# Fitting an antibody to a charged helical surface

A helical surface that mixes charged and greasy side chains poses a double problem. A binder must cover the hydrocarbon closely, yet any charge or backbone group it buries gives up water and needs a new partner. The target here is 28280_t:CDS:1 from Gigasporaceae, possibly just one domain of it, and the binder is an antibody Fv. All structures and outcomes below are computed predictions, untested by experiment.

Target sequence: MPKLLKQKCHLKKLESQKNKVQKIFKIITEFDHESLSKIHKILTDITNDTREEEMFQSIHEMPEPEKAKALLLFNSMRNPKGKHTNKIISPYLQKKALDFIKDPKNQIKKLKAENIELKSANRRLIRR

Starting antibody: VH: QVQLQESGPGLVKPSETLSLTCTVSGYSIGKFYKWNWIRQPFGKGLEWMGYISSLGRTNFNPSLKNRVTISRDTSKNQFSLKLSSVTAADTAVYYCARLEFLIEGDYWGQGTTVTVSS VL: DIQMTQSPSSLSASVGDRVTITCRASQDISYYLNWYQQKPGKAPKLLIYYASTLQSGVPSRFSGSGSGTDYTFTISSLQPEDIATYFCQQSYRTPYTFGGGTKLEIK

Co-folded model of the target and the binder:
């Protein structure tokens, strides 16, 4: 595989990951604060030993329309079945969600800076 | 630097649909926040009507009994309110706003008066 | 729905006075309580959020406190420009709800 195509493929994967983080942040902003407190607790309590049914049981106890938002969030963070991991959600996305809840202004700033760097790296790749 | 501005007809006849648009500058409505409509009858308290989110999803005050629709046009950076079957009780100042989220401030439009009268 | 009961509904005070306004929520709102100032013909202006955090650019004579269901807004030394109606608002759970307001006048 040509070196240029391999580098383009890698940048596409980074862009996809950035877009997933941005989507997760957008979903988090839809919660009222009552429901966000419950989401924060669920995210904090998830460990390597947490089973999928335990997580979704906590979400199903939430009233609508907040339950639908929670299902969307956690499904977006989910590790695919068949991955070589015991974790039900991505540790990377879990950390991003927790950091955003703690300091959304800073995390939006970081995401914007990462997007600028990705665009610059893509432009540099075309030159090389 | 974020600015919101309401626009639309100031007079609406009973039983018709009230329609307002909020134009946002300085921030994309598709980014991260919820975009709200709030109203205030003259000399009275404020009532939250609902929002549209950055993902285009809506949440409405149940007190409005499904008369409310909120929509957006991200290419114009605008979001809009429709209130159906209006009566004199719907006469109010209507505000669009980005309300605070997680220890952040908010931004309001200047408000527009809508009168429901024959 | 969470009802917000604000008192008093009106208040008259002299320049330099300490002014106190209270809000009671029908249930615990965990500090998600905002205070707004509204002058005639203007949109509400956020002064305080998360019960006690002062919005940028708001004079330090304004303060908020409270927890659970009971919240208090204070102006430590009333100024002539503080003539307005003040509202509390809970941001804890939708539908978001506002107190009935306190109309503040200067003697």
């Amino acid at each position: 595989m040509p070196k240029l195509l391999k580098q383009k493929c890698h940048l596409k994967k980074l862009e996809s990951q950035k877009n997933k983080v941005q989507k997760i942040f957008k979903i988090i902003t839809e919660f009222d604060h009552e429901s966000l407190s419950k989401i924060h607790k669920i995210l904090t309590d998830i460990t390597n030993d947490t089973r999928e049914e335990e997580m979704f049981q906590s979400i199903h106890e939430m009233p609508e329309p907040e339950k639908a938002k929670a299902l969307l969030l956690f499904n977006s963070m989910r590790n695919p079945k068949g991955k070589h991991t015991n974790k039900i959600i991505s540790p990377y996305l879990q950390k991003k969600a927790l950091d955003f809840i703690k300091d959304p202004k800073n995390q939006i700033k970081k995401l914007k800076a990462e997007n600028i760097e990705l665009k610059s790296a893509n432009r540099r790749l075309i030159r090389r | 630097q974020v600015q919101l501005q309401e626009s639309g007809p100031g007079l609406v006849k009973p039983s018709e649909t009230l329609s307002l648009t909020c134009t946002v500058s300085g921030y994309s409505i598709g980014k991260f926040y919820k975009w709200n409509w709030i109203r205030q009858p003259f000399g009275k308290g404020l009532e939250w009507m609902g929002y549209i989110s950055s993902l285009g999803r809506t949440n409405f005050n149940p007190s409005l009994k499904n008369r409310v629709t909120i929509s957006r046009d991200t290419s114009k950076n605008q979001f809009s309110l429709k209130l159906s079957s209006v009566t004199a009780a719907d006469t109010a100042v209507y505000y669009c706003a980005r309300l605070e989220f997680l220890i952040e401030g908010d931004y309001w439009g200047q408000g527009t008066t809508v009168t429901v009268s024959s | 729905d969470i009802q917000m009961t604000q008192s008093p509904s009106s208040l008259s005070a002299s320049v330099g006075d300490r002014v106190t306004i209270t809000c009671r929520a029908s249930q615990d709102i965990s500090y998600y309580l905002n205070w707004y100032q509204q002058k005639p013909g203007k949109a509400p202006k956020l002064l305080i959020y998360y019960a006690s955090t002062l919005q940028s650019g708001v004079p330090s004579r304004f303060s908020g406190s409270g927890s659970g269901t009971d919240y208090t807004f204070t102006i430590s030394s009333l100024q002539p420009e503080d003539i307005a109606t003040y509202f509390c608002q809970q941001s804890y759970r939708t539908p978001y709800t506002f107190g009935g307001g306190t109309k503040l006048e200067i003697k």

Residues are numbered sequentially along each chain, not by an antibody numbering scheme. Each variant is built on and compared with the incumbent, the best design so far.

## Heavy-chain p.Phe32Tyr + p.Leu55Lys and light-chain p.Arg93Ser + p.Thr94Asn

Would these mutations be a step backward? Yes, predicted binding worsens sharply.

In the incumbent, heavy-chain Phe32 (CDR-H1) nestles among target Gln22, Phe25, Lys26 and Ile108, while Leu55 (CDR-H2) covers target Lys26 and Ile27. In light-chain CDR-L3, Arg93 forms a salt bridge with target Glu34, and Thr94 has a backbone hydrogen bond to target Asp32. The variant cannot be placed reliably. Adding polarity at greasy contacts and removing a salt bridge could both be costly, but their effects cannot be separated.

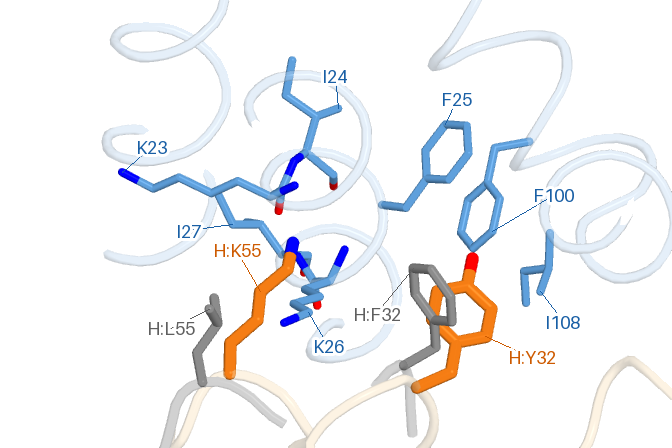
Heavy-chain p.Phe32Tyr + p.Leu55Lys overlaid on the earlier pose near target Phe25, Lys26 and Ile27, with old side chains gray, new ones orange and target residues blue. Dashes in these pictures mark polar contacts in a single prediction; the discussion ignores those that don't recur across predictions.

## Heavy-chain p.Glu104Arg

Is this variant worth pursuing? No, it is predicted to bind far worse.

Heavy-chain Glu104, in CDR-H3, only grazes target Pro104 and Lys105, yet with arginine no dependable pose emerges. Charges act over a distance, so a plausible cause is that attraction to the target's lysine turns into repulsion.

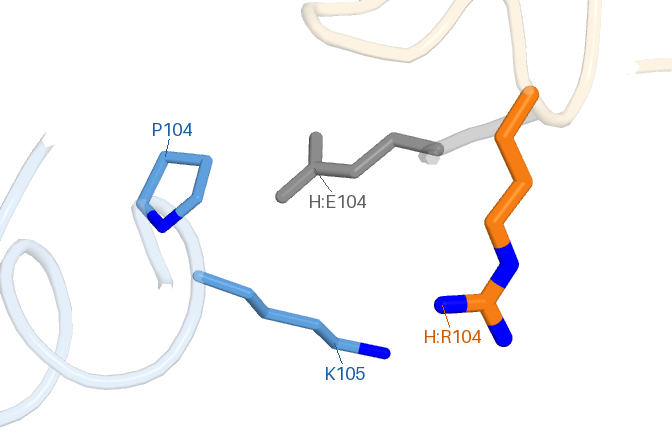
Heavy-chain p.Glu104Arg with target Pro104 and Lys105.

## Heavy-chain p.Leu102Thr

Would this mutation strengthen the grip on the target? No, the modelled grip weakens greatly.

Heavy-chain Leu102, in CDR-H3, rests against target His33, Leu36, Ile101 and Pro104. Threonine is shorter and carries a hydroxyl, and its complex is too uncertain to interpret. This largely hydrophobic patch probably needs leucine's reach and nonpolar surface.

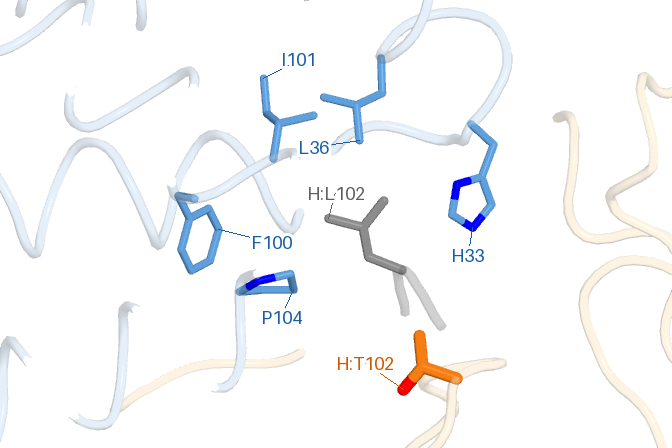
Heavy-chain p.Leu102Thr overlaid on the earlier pose beside target His33, Leu36, Ile101 and Pro104.

## Heavy-chain p.Lys34Arg + p.Tyr51Asn + p.Leu102Val + p.Glu104Ile

Does this combination help or hurt? It hurts predicted binding badly.

Heavy-chain Lys34 (CDR-H1) lies along target Thr29 and Glu30, and Tyr51 (CDR-H2) hydrogen-bonds to target Lys69 and the Glu30 backbone. Asparagine may be too short for those bonds. In CDR-H3, valine shortens position 102, as threonine does, and isoleucine removes the charge at 104. No trustworthy pose results, and no single mutation can be blamed.

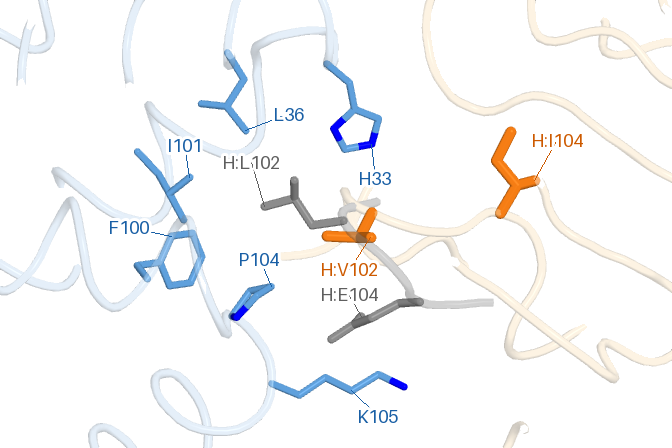
Heavy-chain p.Leu102Val + p.Glu104Ile with target Leu36, Ile101, Pro104 and Lys105.

## Heavy-chain p.Ser53Leu

True or false: this mutation would boost affinity. False; predicted affinity falls steeply.

Heavy-chain Ser53, in CDR-H2, sits snugly against target Glu30 and hydrogen-bonds to it. With leucine, the binder finds no convincing position. A bulky side chain without a hydroxyl likely crowds the glutamate while depriving it of a partner.

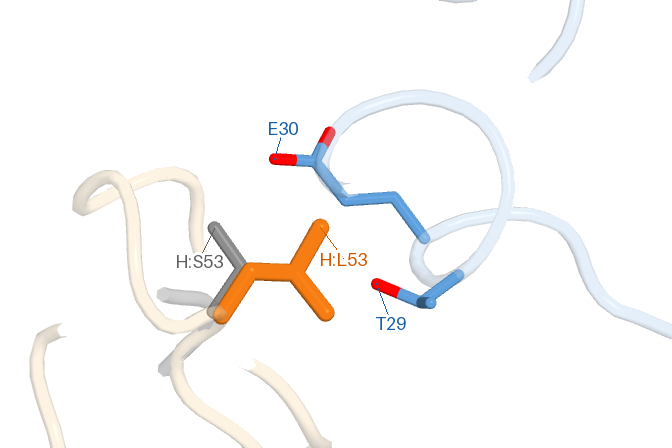
Heavy-chain p.Ser53Leu overlaid on the earlier pose beside target Thr29 and Glu30.

## Heavy-chain p.Gly30Ser + p.Tyr33His + p.Tyr51Thr + p.Leu55Arg

Would this set take the binder backward? Yes, computed binding is far poorer.

In heavy-chain CDR-H1, Gly30 makes a backbone hydrogen bond to target Lys26, and Tyr33 brushes target Thr29 and Ile108. In CDR-H2, threonine removes Tyr51's long reach, and arginine puts a positive charge where Leu55 meets target Lys26. Either could contribute, but the variant's placement is too doubtful to show which contacts fail.

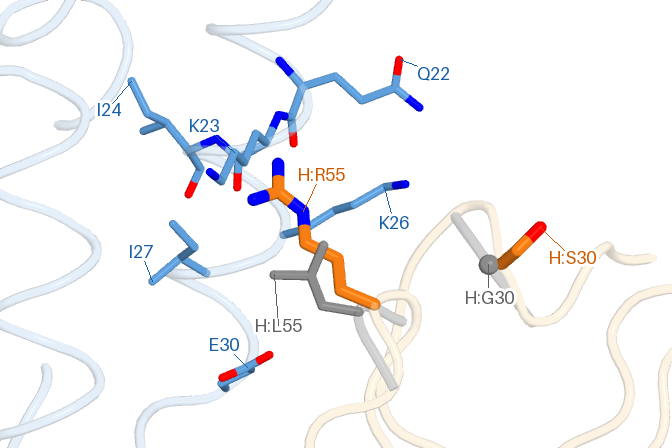
Heavy-chain p.Gly30Ser + p.Leu55Arg overlaid on the earlier pose near target Lys26, Ile27 and Glu30.

## Heavy-chain p.Leu55Phe + p.Phe101Lys + p.Glu104Pro and light-chain p.Tyr92Leu

Is this variant worth following up? No, it is expected to bind much worse.

Heavy-chain Phe101 (CDR-H3) covers target Ile28, Thr29 and Leu36, an unwelcoming setting for lysine's charge. Proline may distort the same loop, while phenylalanine enlarges heavy-chain position 55. Light-chain Tyr92 (CDR-L3) leans on target His33 and Glu34 and bonds to them backbone to backbone. The variant lacks a credible pose, leaving the cause unresolved.

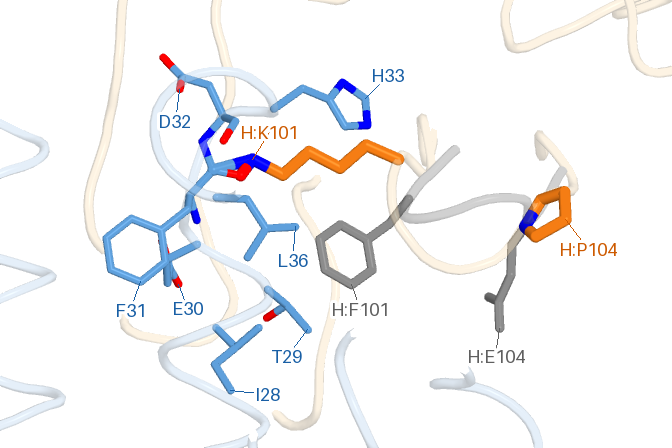
Heavy-chain p.Phe101Lys + p.Glu104Pro with target Ile28, Thr29, His33 and Leu36.

## Heavy-chain p.Tyr33Trp

Would this mutation tighten the binder's hold? Yes, it strengthens predicted binding.

In heavy-chain CDR-H1, tyrosine only skims target Thr29 and Ile108, whereas tryptophan presses against both. The broader ring appears to fill spare room over the threonine methyl and the isoleucine. This variant becomes the incumbent.

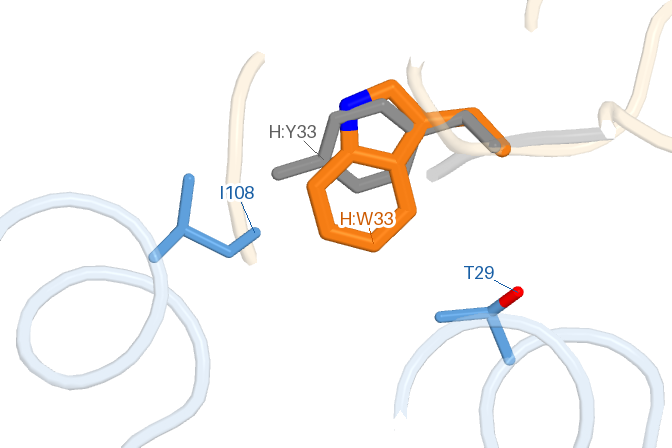
Heavy-chain p.Tyr33Trp with target Thr29 and Ile108.

## Heavy-chain p.Lys31Leu + p.Asn59Arg and light-chain p.Tyr92Trp + p.Tyr96Glu

Do these mutations help or hurt? They help predicted binding.

At heavy-chain position 31 (CDR-H1), leucine removes a positive charge near target Lys112. At 59 (CDR-H2), arginine turns glancing contacts into packing against target Pro65 and a salt bridge with Glu66, although it approaches the like-charged Lys69.

In light-chain CDR-L3, Trp92 keeps the backbone bonds and extends to target Ser37. Glu96 loses tyrosine's faint contact with target Asp32, and Arg93 stops lying against target Glu34 but keeps its salt bridge. Better charge matching may explain the gain, though no mutation is isolated. All four enter the incumbent.

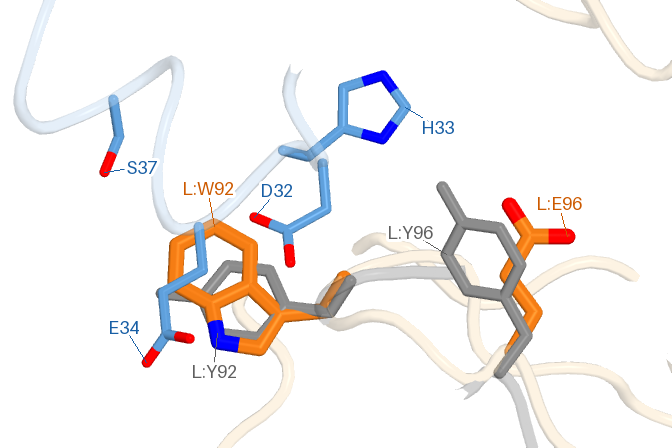
Light-chain p.Tyr92Trp + p.Tyr96Glu with target Asp32, His33, Glu34 and Ser37.

## Heavy-chain p.Leu31Lys + p.Trp33Tyr + p.Glu104Arg and light-chain p.Trp92Tyr

True or false: this combination would raise affinity. False; modelled affinity goes down.

Three mutations restore starting residues. Heavy-chain Lys31 just reaches target Lys26, Tyr33 keeps only a faint touch on target Thr29, and light-chain Tyr92 loses target Ser37. Heavy-chain Arg104 sits at the fringe of target Lys105, while Leu102 gains contact with target Pro104. The decline fits the separate results at heavy-chain 33 and 104, without revealing their shares. The incumbent stays.

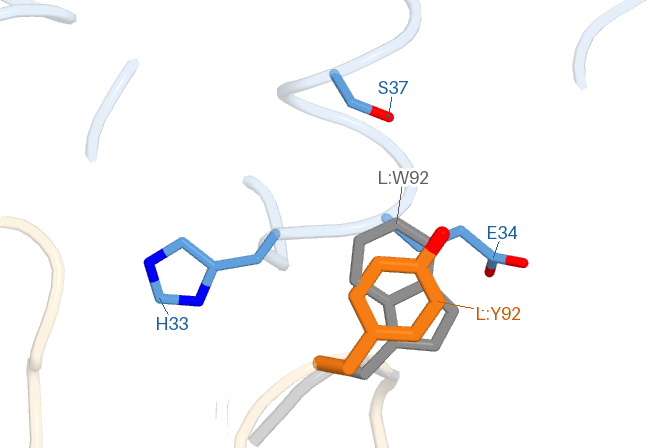
Light-chain p.Trp92Tyr with target His33, Glu34 and Ser37.

## Heavy-chain p.Leu55Phe + p.Arg57Asn + p.Arg59Val and light-chain p.Arg93Thr

Would these mutations set the binder back? Yes, predicted binding deteriorates severely.

Three salt bridges disappear. In heavy-chain CDR-H2, Asn57 offers target Glu30 only a hydrogen bond, and Val59 loses target Glu66. Light-chain Thr93 trades its bridge to target Glu34 for hydrogen bonds with Asp32 and Glu34. Heavy-chain Phe55 adds contact with target Glu30, evidently without compensating. The target's glutamates seem to favor charged partners over neutral ones.

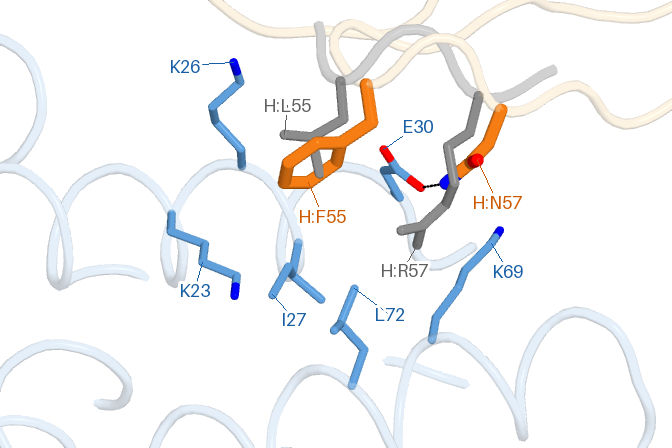
Heavy-chain p.Leu55Phe + p.Arg57Asn with target Lys26, Ile27 and Glu30.

## Heavy-chain p.Gly30Trp + p.Leu31Tyr + p.Lys34Leu + p.Leu55Ile

Does this variant merit pursuit? No, it is computed to bind far worse.

Heavy-chain Trp30 loses glycine's backbone bond to target Lys26 and makes no lasting contact, while Tyr31 merely brushes that lysine. Leu34 still meets target Glu30, but without a complementary charge. Ile55 leaves target Lys26 and Ile27 for Glu30. Together they seem to loosen the hold on this helix and surround an acid with hydrocarbon.

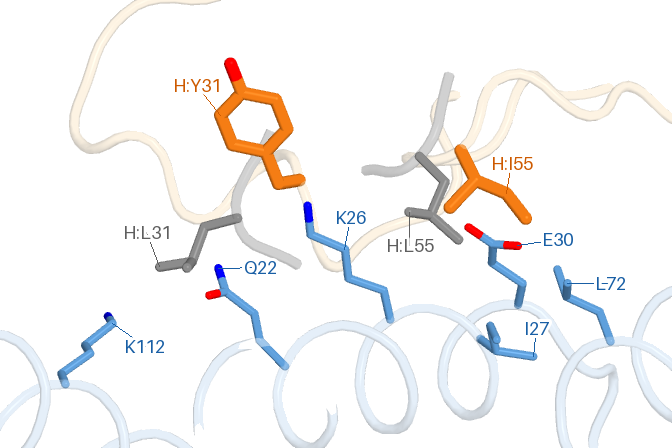
Heavy-chain p.Leu31Tyr + p.Leu55Ile with target Lys26, Ile27 and Glu30.

## Heavy-chain p.Ile103Gly

Would this mutation strengthen the grip? Yes, the predicted grip is firmer.

Heavy-chain Ile103, in CDR-H3, lies against target Pro104 and Lys105, and glycine gives up both contacts. However, heavy-chain Leu102 now settles against target Ile101 and Pro104, and Lys34 gains a hydrogen bond to the target's Thr29 backbone. Less bulk or more flexibility may let the loop seat better. This variant becomes the incumbent.

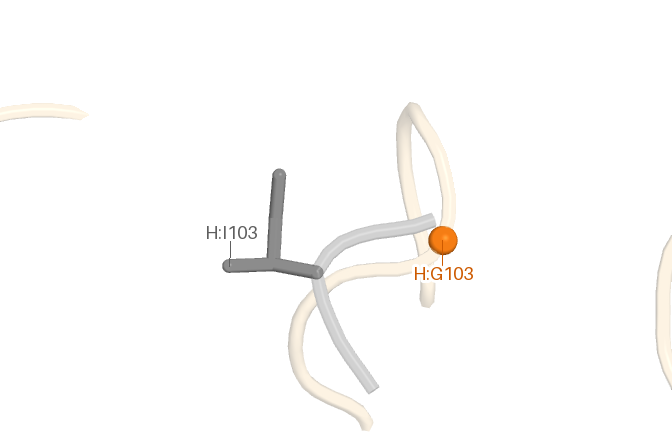
Heavy-chain p.Ile103Gly, with the old binder laid onto the new pose and no target residue close enough to be drawn.

## Light-chain p.Trp92Phe

Does this mutation help or hurt? Neither; predicted binding stays about level.

Light-chain Phe92 loses side-chain packing with target His33 and Ser37, but still lies against Glu34 and keeps the backbone bonds to His33 and Glu34. Those bonds may matter more than ring size. The incumbent keeps tryptophan.

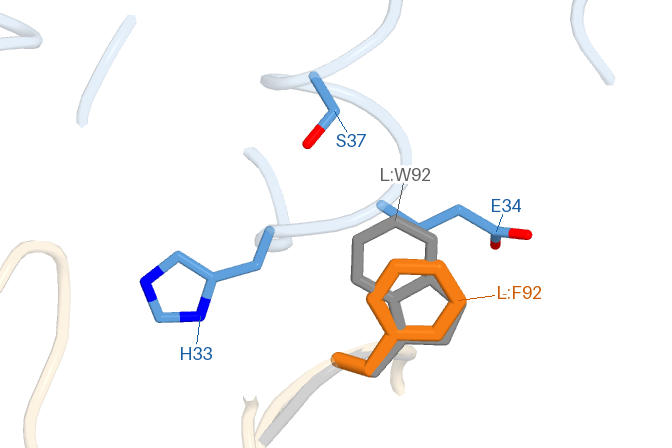
Light-chain p.Trp92Phe with target His33, Glu34 and Ser37.

## The resulting antibody

The best design carries heavy-chain p.Lys31Leu + p.Tyr33Trp + p.Asn59Arg + p.Ile103Gly and light-chain p.Tyr92Trp + p.Tyr96Glu. It is predicted to bind far better than the start, with a confidently modelled interface.

Final antibody: VH: QVQLQESGPGLVKPSETLSLTCTVSGYSIGLFWKWNWIRQPFGKGLEWMGYISSLGRTRFNPSLKNRVTISRDTSKNQFSLKLSSVTAADTAVYYCARLEFLGEGDYWGQGTTVTVSS VL: DIQMTQSPSSLSASVGDRVTITCRASQDISYYLNWYQQKPGKAPKLLIYYASTLQSGVPSRFSGSGSGTDYTFTISSLQPEDIATYFCQQSWRTPETFGGGTKLEIK

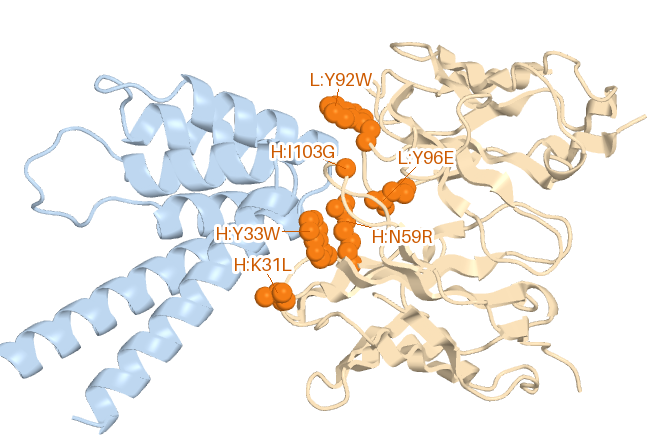
The whole final complex, with the target pale blue, the binder pale orange and side chains that differ from the start as orange spheres.

## What this target wants

The predictions favor large nonpolar side chains over the target's hydrophobic patches: heavy-chain Phe32 and Trp33 around target Ile108, Phe101 and Leu102 around target Leu36, and Leu55 at target Ile27. Single mutations support Trp33 and Leu102 directly, and also favor glycine at heavy-chain 103.

They favor matched polar partners too: a small hydroxyl at heavy-chain 53 for target Glu30, and an acid at heavy-chain 104 near target Lys105. Combined mutations suggest keeping heavy-chain Lys34 and Arg57 by target Glu30, Arg59 by target Glu66, Tyr51 by target Lys69, and light-chain Arg93 by target Glu34. Light-chain 92 accepts tryptophan or phenylalanine with its backbone bonds intact.

The changes they disfavor are bulk at heavy-chain 53, a short polar residue at 102, positive charge at 104, and stripping the target's glutamates of their salt bridges.